# Designing a minibinder for UPF0225 protein IPG46_13090

This site on the bacterial UPF0225 protein IPG46_13090 mixes positively charged arginines and lysine with small hydrophobic side chains and exposed backbone. A binder has to accommodate the charges, cover the nonpolar patches and satisfy the polar groups it buries. All structures and binding changes described here come from computational prediction, not experiment.

Target sequence: MSSAGTGRGVIRPATAATCPCESGVAYSRCCRAYHLGTANAPTAGALMRSRYTAYVKRLAPYLHRTWHPDTRPNRLELDASPRWRGLTIIRSELGGADDETGVVEFVARYDGGALHETSDFVRLGSDDRRWVYLRAQPK

Starting minibinder, 81 residues: QNLSYEDYLKILAEVKELFEKLSKELSREEFLEAVKKFSEEQGIGGYEDFKEQVDPNEAFEDVVEDAVLFAAHYLWEKLNQ

In silico complex, binder last:
């Protein structure tokens, strides 16, 4: 049986051909520039996608940089993270290029379950004004 | 030692320069072996997880950049211990 996953198998989203965040484009044209530090995510939605992909790829420095210092945990538990299988953005409020805050509701799927979260995002810093993750809203 | 994100970017740039140079002289398989040896020489983990995620149909240049991210990430983590 070929590992290509044609015919008999279900081809899962977030293949190596497209970005894990399910934007529909390759990682090299989606989240990689943000992870490499050559650009900042321009919207809260783009930041959310890039942070999801950073969890998939276990990029702790990026997660640390894009987490508001007031809410960032002392230690990231990436080894305890599930195997992420996909991302669905349900809605966004604000978070655009001219906004100071943003809200993104999403579902991140993994083997055996899903994380459904509504997350707050804000601008950080006086110079680059980058988007950062602030907190998950209470359910 | 608490490395800043600017320190991480310096690590990325250094690893990228090295791995891009190697990729011009090595095949894909030879490159992956060189990355493995680099991780062993630097005392960093994570190579097997990185290799497991490499798509055999992925462009070589994309494999190189993913290797850069892998190595820089684990170097940053080691130096922050």
């Amino acid at each position: 049986m070929s590992s290509a996953g044609t015919g008999r198998g279900v081809i899962r989203p977030a293949t190596a051909a497209t970005c894990p965040c399910e934007s529909g484009v390759a990682y090299s044209r989606c989240c990689r520039a943000y992870h490499l530090g050559t650009a900042n995510a321009p919207t809260a939605g783009a930041l959310m996608r890039s942070r999801y992909t950073a969890y998939v790829k276990r990029l702790a420095p990026y997660l640390h940089r894009t987490w508001h210092p007031d809410t960032r945990p002392n230690r990231l538990e990436l080894d305890a993270s599930p195997r992420w299988r996909g991302l669905t953005i349900i809605r966004s409020e604000l978070g655009g290029a001219d906004d100071e805050t943003g809200v993104v509701e999403f579902v991140a799927r993994y083997d055996g379950g899903a994380l459904h979260e509504t997350s707050d995002f804000v601008r950080l810093g006086s110079d680059d004004r980058r988007w950062v993750y602030l907190r998950a809203q209470p359910k | 030692q608490n490395l800043s994100y600017e320190d991480y970017l310096k690590i990325l740039a250094e690893v990228k320069e090295l791995f891009e140079k190697l990729s011009k002289e090595l095949s894909r398989e030879e490159f992956l072996e060189a990355v493995k040896k680099f991780s062993e020489e630097q005392g960093i983990g994570g190579y097997e997880d990185f290799k497991e995620q490499v798509d055999p149909n992925e462009a070589f240049e994309d494999v190189v950049e993913d290797a850069v991210l892998f190595a820089a990430h684990y170097l940053w983590e080691k130096l922050n211990q």

At the start, the binder's helix 4 runs across the target's Y27, R32, H35, L36 and the stretch from R58 to P61. Helix 1 meets the target's L36, P61 and R65, and a loop touches its A16. Changes are always to the binder, and each variant is built on and compared with the working design, the best one so far.

## L12→Q and D66→N

With L12→Q and D66→N, the binder is predicted to outperform the starting design. In helix 1, Q12 keeps leucine's contact with the target's L36 and adds a hydrogen bond to its backbone. In helix 4, D66 only grazes the target, whereas N66 lies against the target's Y27 and hydrogen-bonds to its R32. Either amide could account for the gain, and both are carried forward.

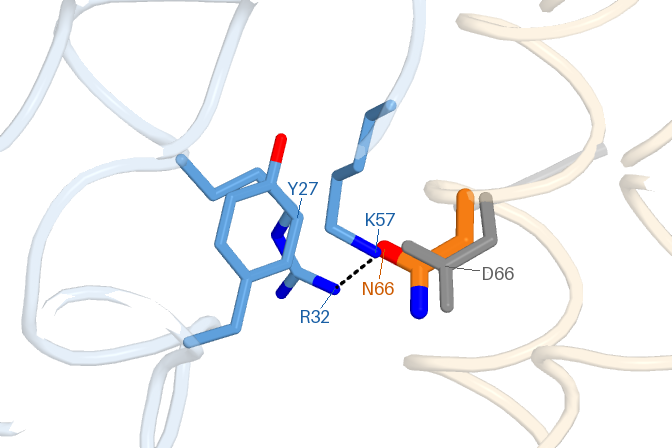
D66→N beside the target's Y27, R32 and K57, with the old side chain gray, the new one orange and target residues blue. Here and below, any dashes link polar atoms that lie close in one sampled model; the text goes by what most predictions agree on, which may be fewer bonds.

## W76→S

Once W76→S is introduced, the binder becomes weaker in the prediction. The tryptophan in helix 4 covers the target's A60 and P61, while serine scarcely reaches P61. Losing that broad nonpolar cover is the likely cost, and W76 stays.

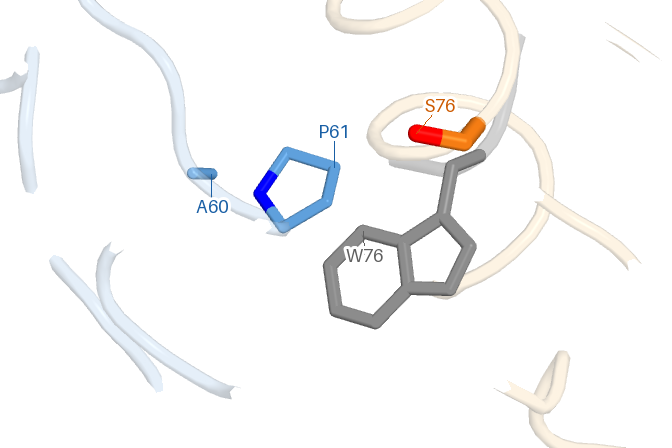
W76→S with the target's A60 and P61.

## Y8→I, N66→E and L69→K

For Y8→I, N66→E and L69→K, the computed verdict is a large loss. No reliable bound arrangement emerges, so the new contacts are unknown. In the working design, Y8 rests on the target's P61, N66 meets its Y27 and R32, and L69 nestles among its Y27, R32, H35 and L36. A lysine in that last spot would plausibly bury a positive charge beside an arginine, but the blame cannot be assigned. All three changes are dropped.

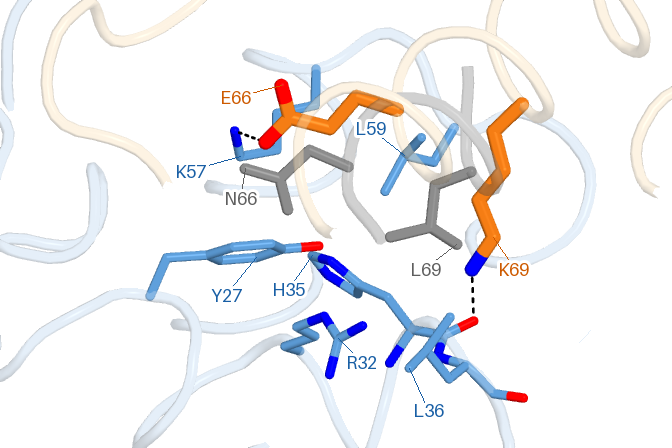
L69→K and N66→E near the target's Y27, R32, H35 and L36.

## E65→L

Predicted affinity following E65→L turns out higher. The glutamate in helix 4 forms a salt bridge with the target's R32, and leucine gives this up while still lying against the arginine. Arginine has a hydrocarbon stem as well as a charged tip, so nonpolar cover may be worth more here, especially as the binder's D62 already pairs with the charge. L65 joins the working design.

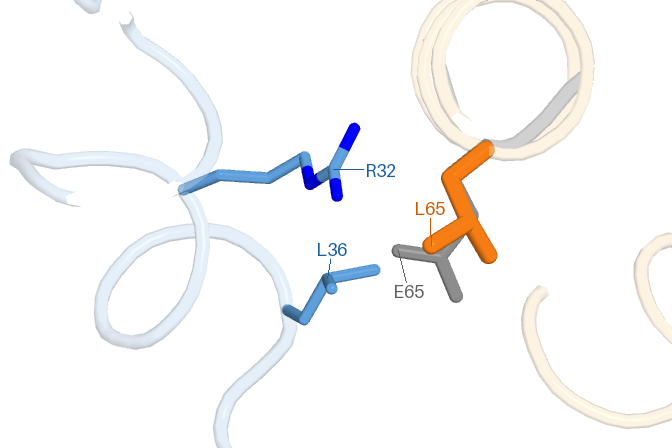
E65→L with the target's R32 and L36.

## Q12→A

In the Q12→A variant, the modelled bond with the target is far weaker than in the working design. Alanine makes no lasting contact, losing both the packing against the target's L36 and the hydrogen bond to its backbone. The position appears to need a side chain long enough to bridge the gap, though this variant cannot separate the two interactions. Q12 stays.

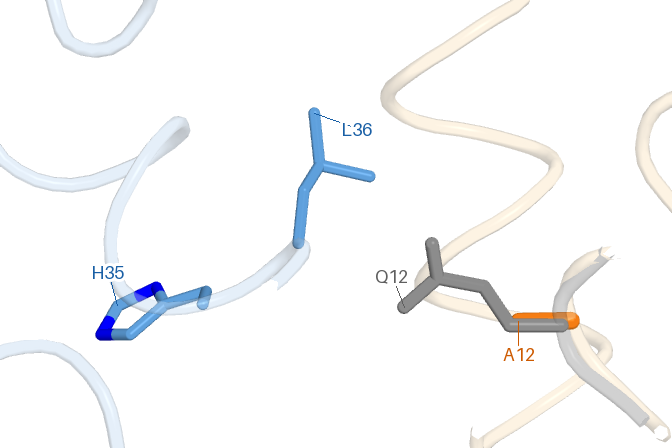
Q12→A with the target's H35 and L36.

## N57→L, D62→N and L69→G

With N57→L, D62→N and L69→G, the binder is expected to underperform the working design by a wide margin. The model finds no dependable placement for it. The changes remove a loop asparagine that touches the target's A14, the charge that pairs with its R32, and the leucine beside its Y27 and L36. Glycine also tends to destabilize helices. Any of these may contribute, and none is kept.

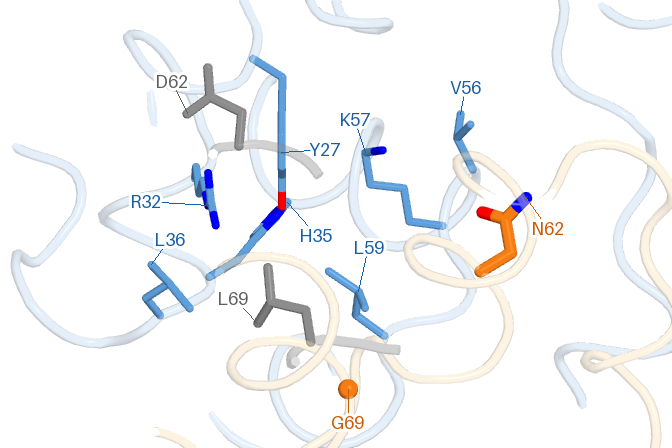
L69→G and D62→N near the target's Y27, R32, H35 and L36.

## H73→S, Y74→E and E77→L

Once H73→S, Y74→E and E77→L are introduced in helix 4, the binder becomes much tighter in the prediction. H73 hydrogen-bonds to the backbone of the target's R58 and A60; the smaller serine gives up those bonds and sits against its L59 and P61. Y74 hardly meets the target's R58, but E74 forms a salt bridge with it. L77 keeps the contact with the target's A60, now with a nonpolar side chain. The binder's Q53 also gains a hydrogen bond to the backbone of the target's V56.

Better matching of both charge and nonpolar surface probably explains the gain, though no single change can be credited. All three enter the working design.

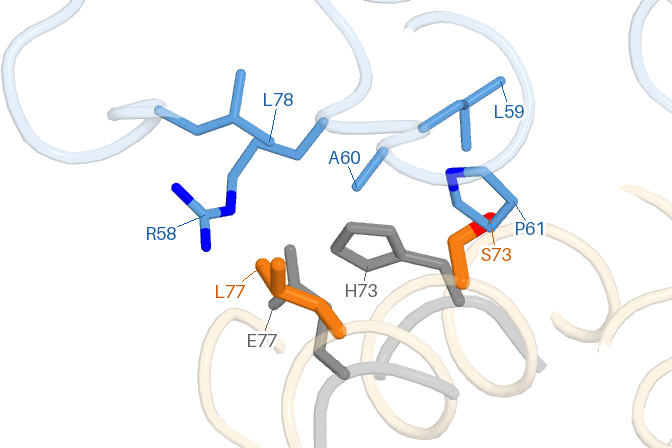
H73→S and E77→L with the target's R58, L59, A60 and P61.

## Y8→E, D62→Y and E74→T

The predicted verdict on Y8→E, D62→Y and E74→T is a heavy loss. The binder's E8 and E58 gain salt bridges to the target's R65 and R32, respectively. However, the binder's Y62 keeps only packing against R32, T74 loses the bridge to the target's R58, and Q12 leaves the target's L36. New charge pairs apparently do not make up for the contacts surrendered, and the variant is set aside.

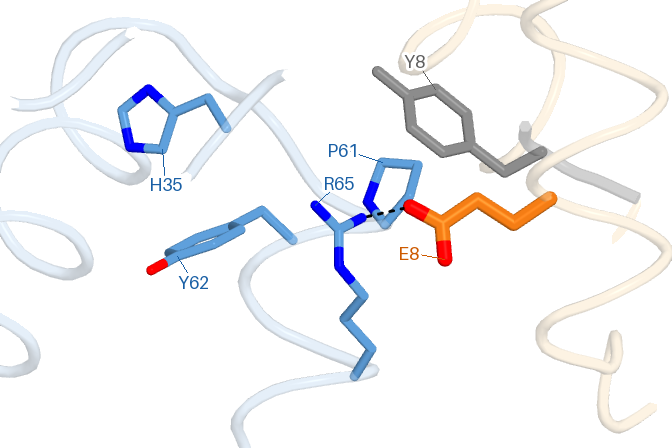
Y8→E with the target's H35, P61, Y62 and R65.

## L77→I and Q81→E

Computed affinity following L77→I and Q81→E turns out essentially unchanged. Isoleucine covers the target's A60 as leucine does. The terminal Q81 only brushes the target's R75, and glutamate forms no stable contact despite its complementary charge. The binder's N57 also loses its packing against the target's T15. Neither change is adopted.

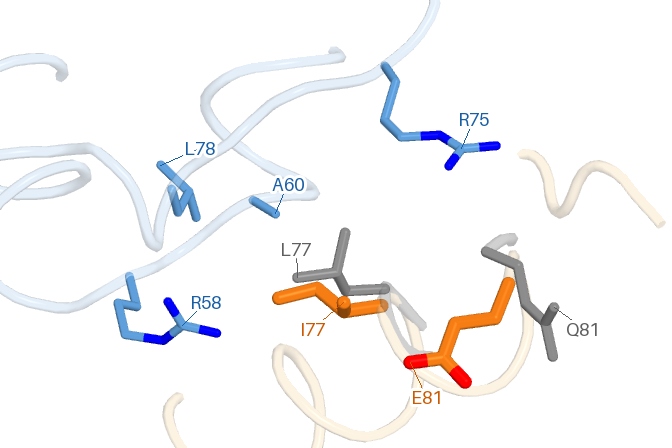
L77→I and Q81→E near the target's R58, A60 and R75.

## E52→D and N66→R

In the variant with E52→D and N66→R, the predicted bond is about as strong as in the working design. The shorter D52 in helix 3 loses the salt bridge to the target's R83, but the binder's D49 takes it over. R66 still rests on the target's Y27, loses the hydrogen bond to its R32 and brings a like charge near its K57. The binder's D62 and L69 lose some contact with R32, while its Q53 gains a hydrogen bond to K57. These shifts may offset one another, and the working design stands.

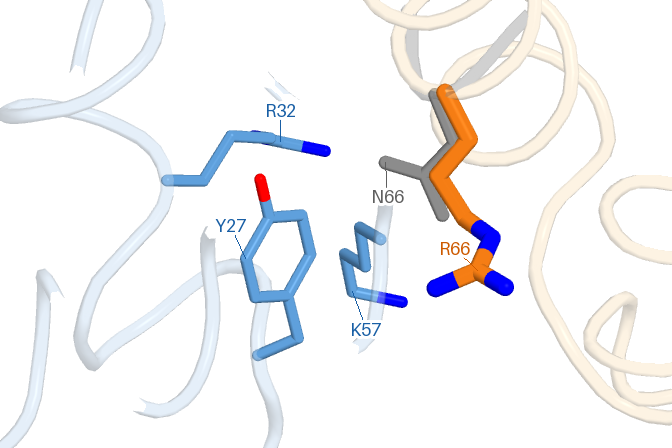
N66→R with the target's Y27, R32 and K57.

## E52→D and D55→Y

With E52→D and D55→Y, the binder is predicted to perform like the working design. D52 again loses the target's R83. In the loop, D55 touches the target's A16 and A17 and hydrogen-bonds to the A17 backbone, whereas tyrosine only leans on A17. The binder's N57 leaves the target's T15, and its Q53 trades the target's V56 for K57 as a hydrogen-bond partner. The contacts do not explain why so many losses cost so little. Neither change is kept.

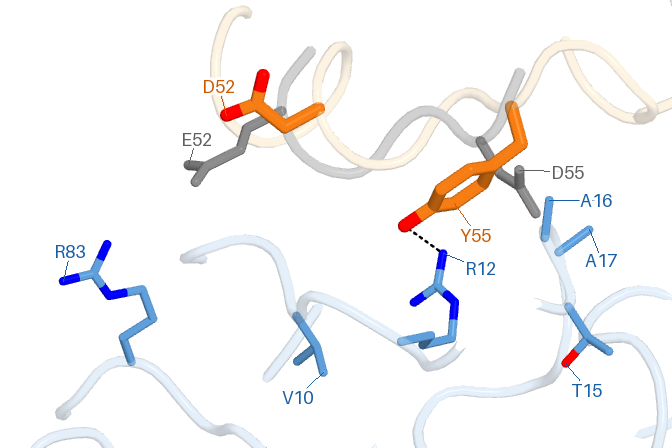
D55→Y and E52→D near the target's A16, A17 and R83.

## D62→L and L65→S

Once D62→L and L65→S are introduced, the modelled binder becomes far weaker. L62 loses all of aspartate's hold on the target's R32, and S65 offers that arginine a hydrogen bond in place of nonpolar cover. The binder shifts: its F70 meets the target's R58, but its Q12, E52 and Q53 lose their polar links. This suggests that the grip on R32 helps position the whole binder. D62 and L65 stay.

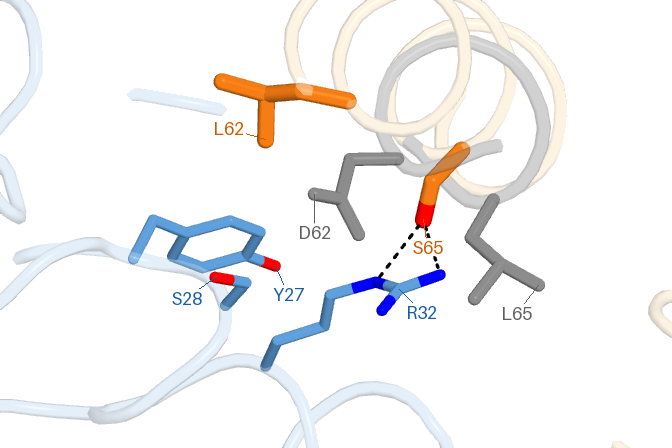
D62→L and L65→S with the target's Y27, S28 and R32.

## N57→D and Q81→K

For N57→D and Q81→K, the computed verdict is neutral. The loop's N57 touches the target's A14 and T15 and hydrogen-bonds to the T15 backbone, while aspartate only skims that area. K81 makes no lasting contact. Both positions seem to contribute little, and neither change is carried forward.

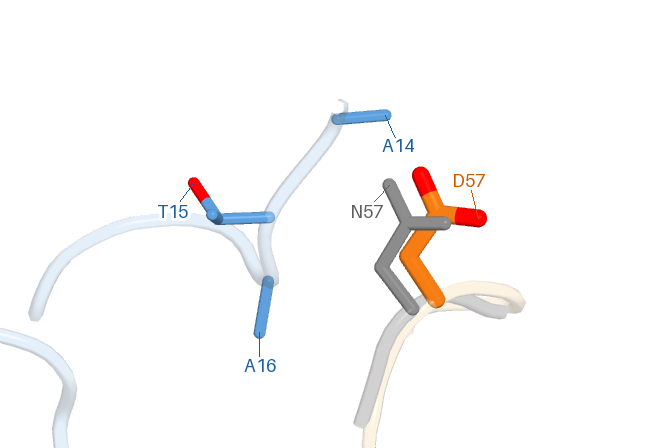
N57→D with the target's A14, T15 and A16.

## E52→Y

Expected affinity following E52→Y turns out about the same. Tyrosine replaces the salt bridge to the target's R83 with a hydrogen bond and packing against the same residue. As aspartate is also tolerated without that contact, this pairing looks dispensable. E52 remains.

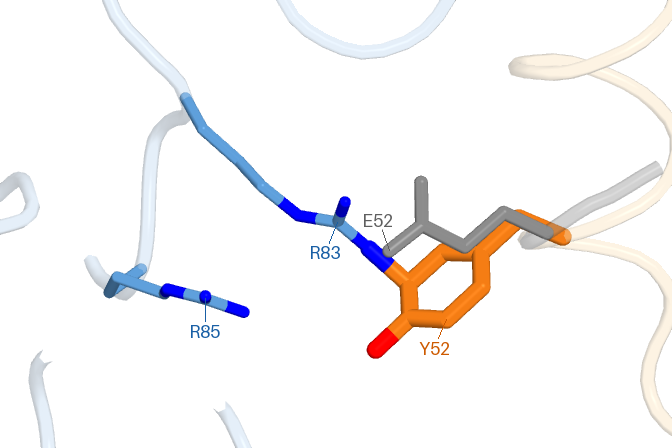
E52→Y with the target's R83 and R85.

## N66→F

In the N66→F variant, the modelled bond is roughly as strong as in the working design. Phenylalanine gives up the target's Y27 and R32 and lies against its K57. The binder's Q53 gains packing on the target's V56 and K57, while its D62 and L69 lose some contact with R32. The new packing may compensate, and asparagine's hydrogen bond appears replaceable. N66 is retained.

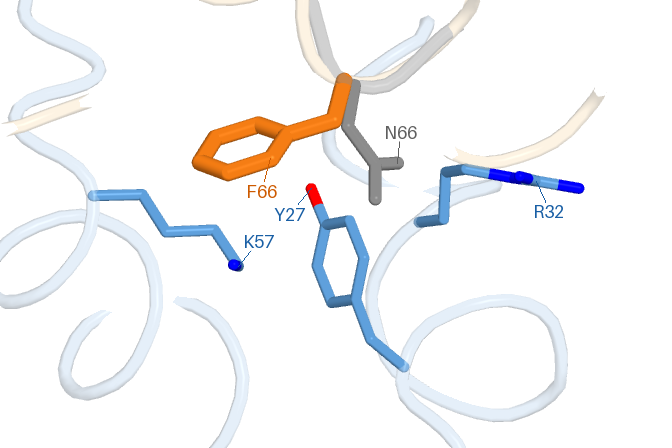
N66→F with the target's Y27, R32 and K57.

## S73→R, W76→Y and L77→H

With S73→R, W76→Y and L77→H, the binder is predicted to underperform the working design. R73 hydrogen-bonds to the backbone of the target's K57 but puts a positive charge near its R58. W76 spans the target's A60, P61 and H64, whereas tyrosine reaches only P61, and H77 leaves A60. The binder's Q12, E52 and Q53 also lose polar links. Repulsion and reduced nonpolar cover are both plausible causes, and the changes are dropped.

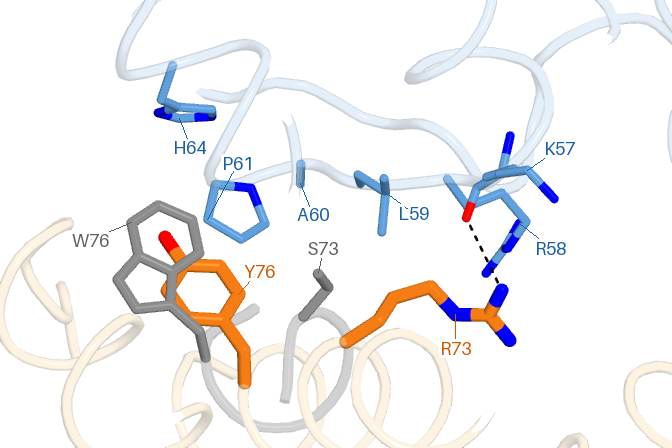
S73→R and W76→Y with the target's K57, R58, A60, P61 and H64.

## The resulting design

The best design carries L12→Q, E65→L, D66→N, H73→S, Y74→E and E77→L. It is predicted to bind far better than the start, with a confidently modelled interface.

Final sequence: QNLSYEDYLKIQAEVKELFEKLSKELSREEFLEAVKKFSEEQGIGGYEDFKEQVDPNEAFEDVVLNAVLFAASELWLKLNQ

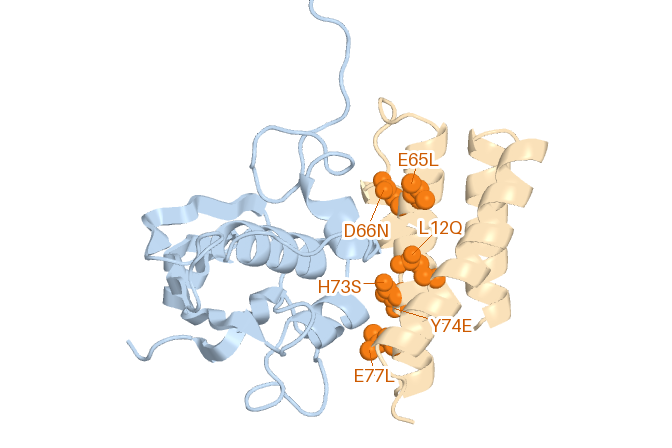
The whole complex, with the target pale blue, the binder pale orange and side chains that differ from the start as orange spheres.

## What the target wants from a binder

The predictions favor an interface carried by helix 4 and supported by helix 1. Around the target's R32, they favor aspartate at binder position 62 for the charge, leucine at 65 for cover, and leucine at 69 reaching toward the target's Y27, H35 and L36. Glutamine at binder position 12 suits the side chain and backbone of L36.

Along the target's R58 to P61, they favor tryptophan at binder position 76, with a small residue at 73, an acid at 74 and leucine or isoleucine at 77. The evidence for positions 62, 69, 73, 74 and 77 comes only from combined changes. Binder positions 52, 55, 57, 66 and 81 tolerate at least some substitution.

The predictions argue against shrinking binder positions 12 or 76 and, less directly, against removing the acid at 62, placing lysine or glycine at 69, or bringing a positive charge near the target's R58. Although the site is rich in arginine, an extra salt bridge is not automatically favored over nonpolar packing.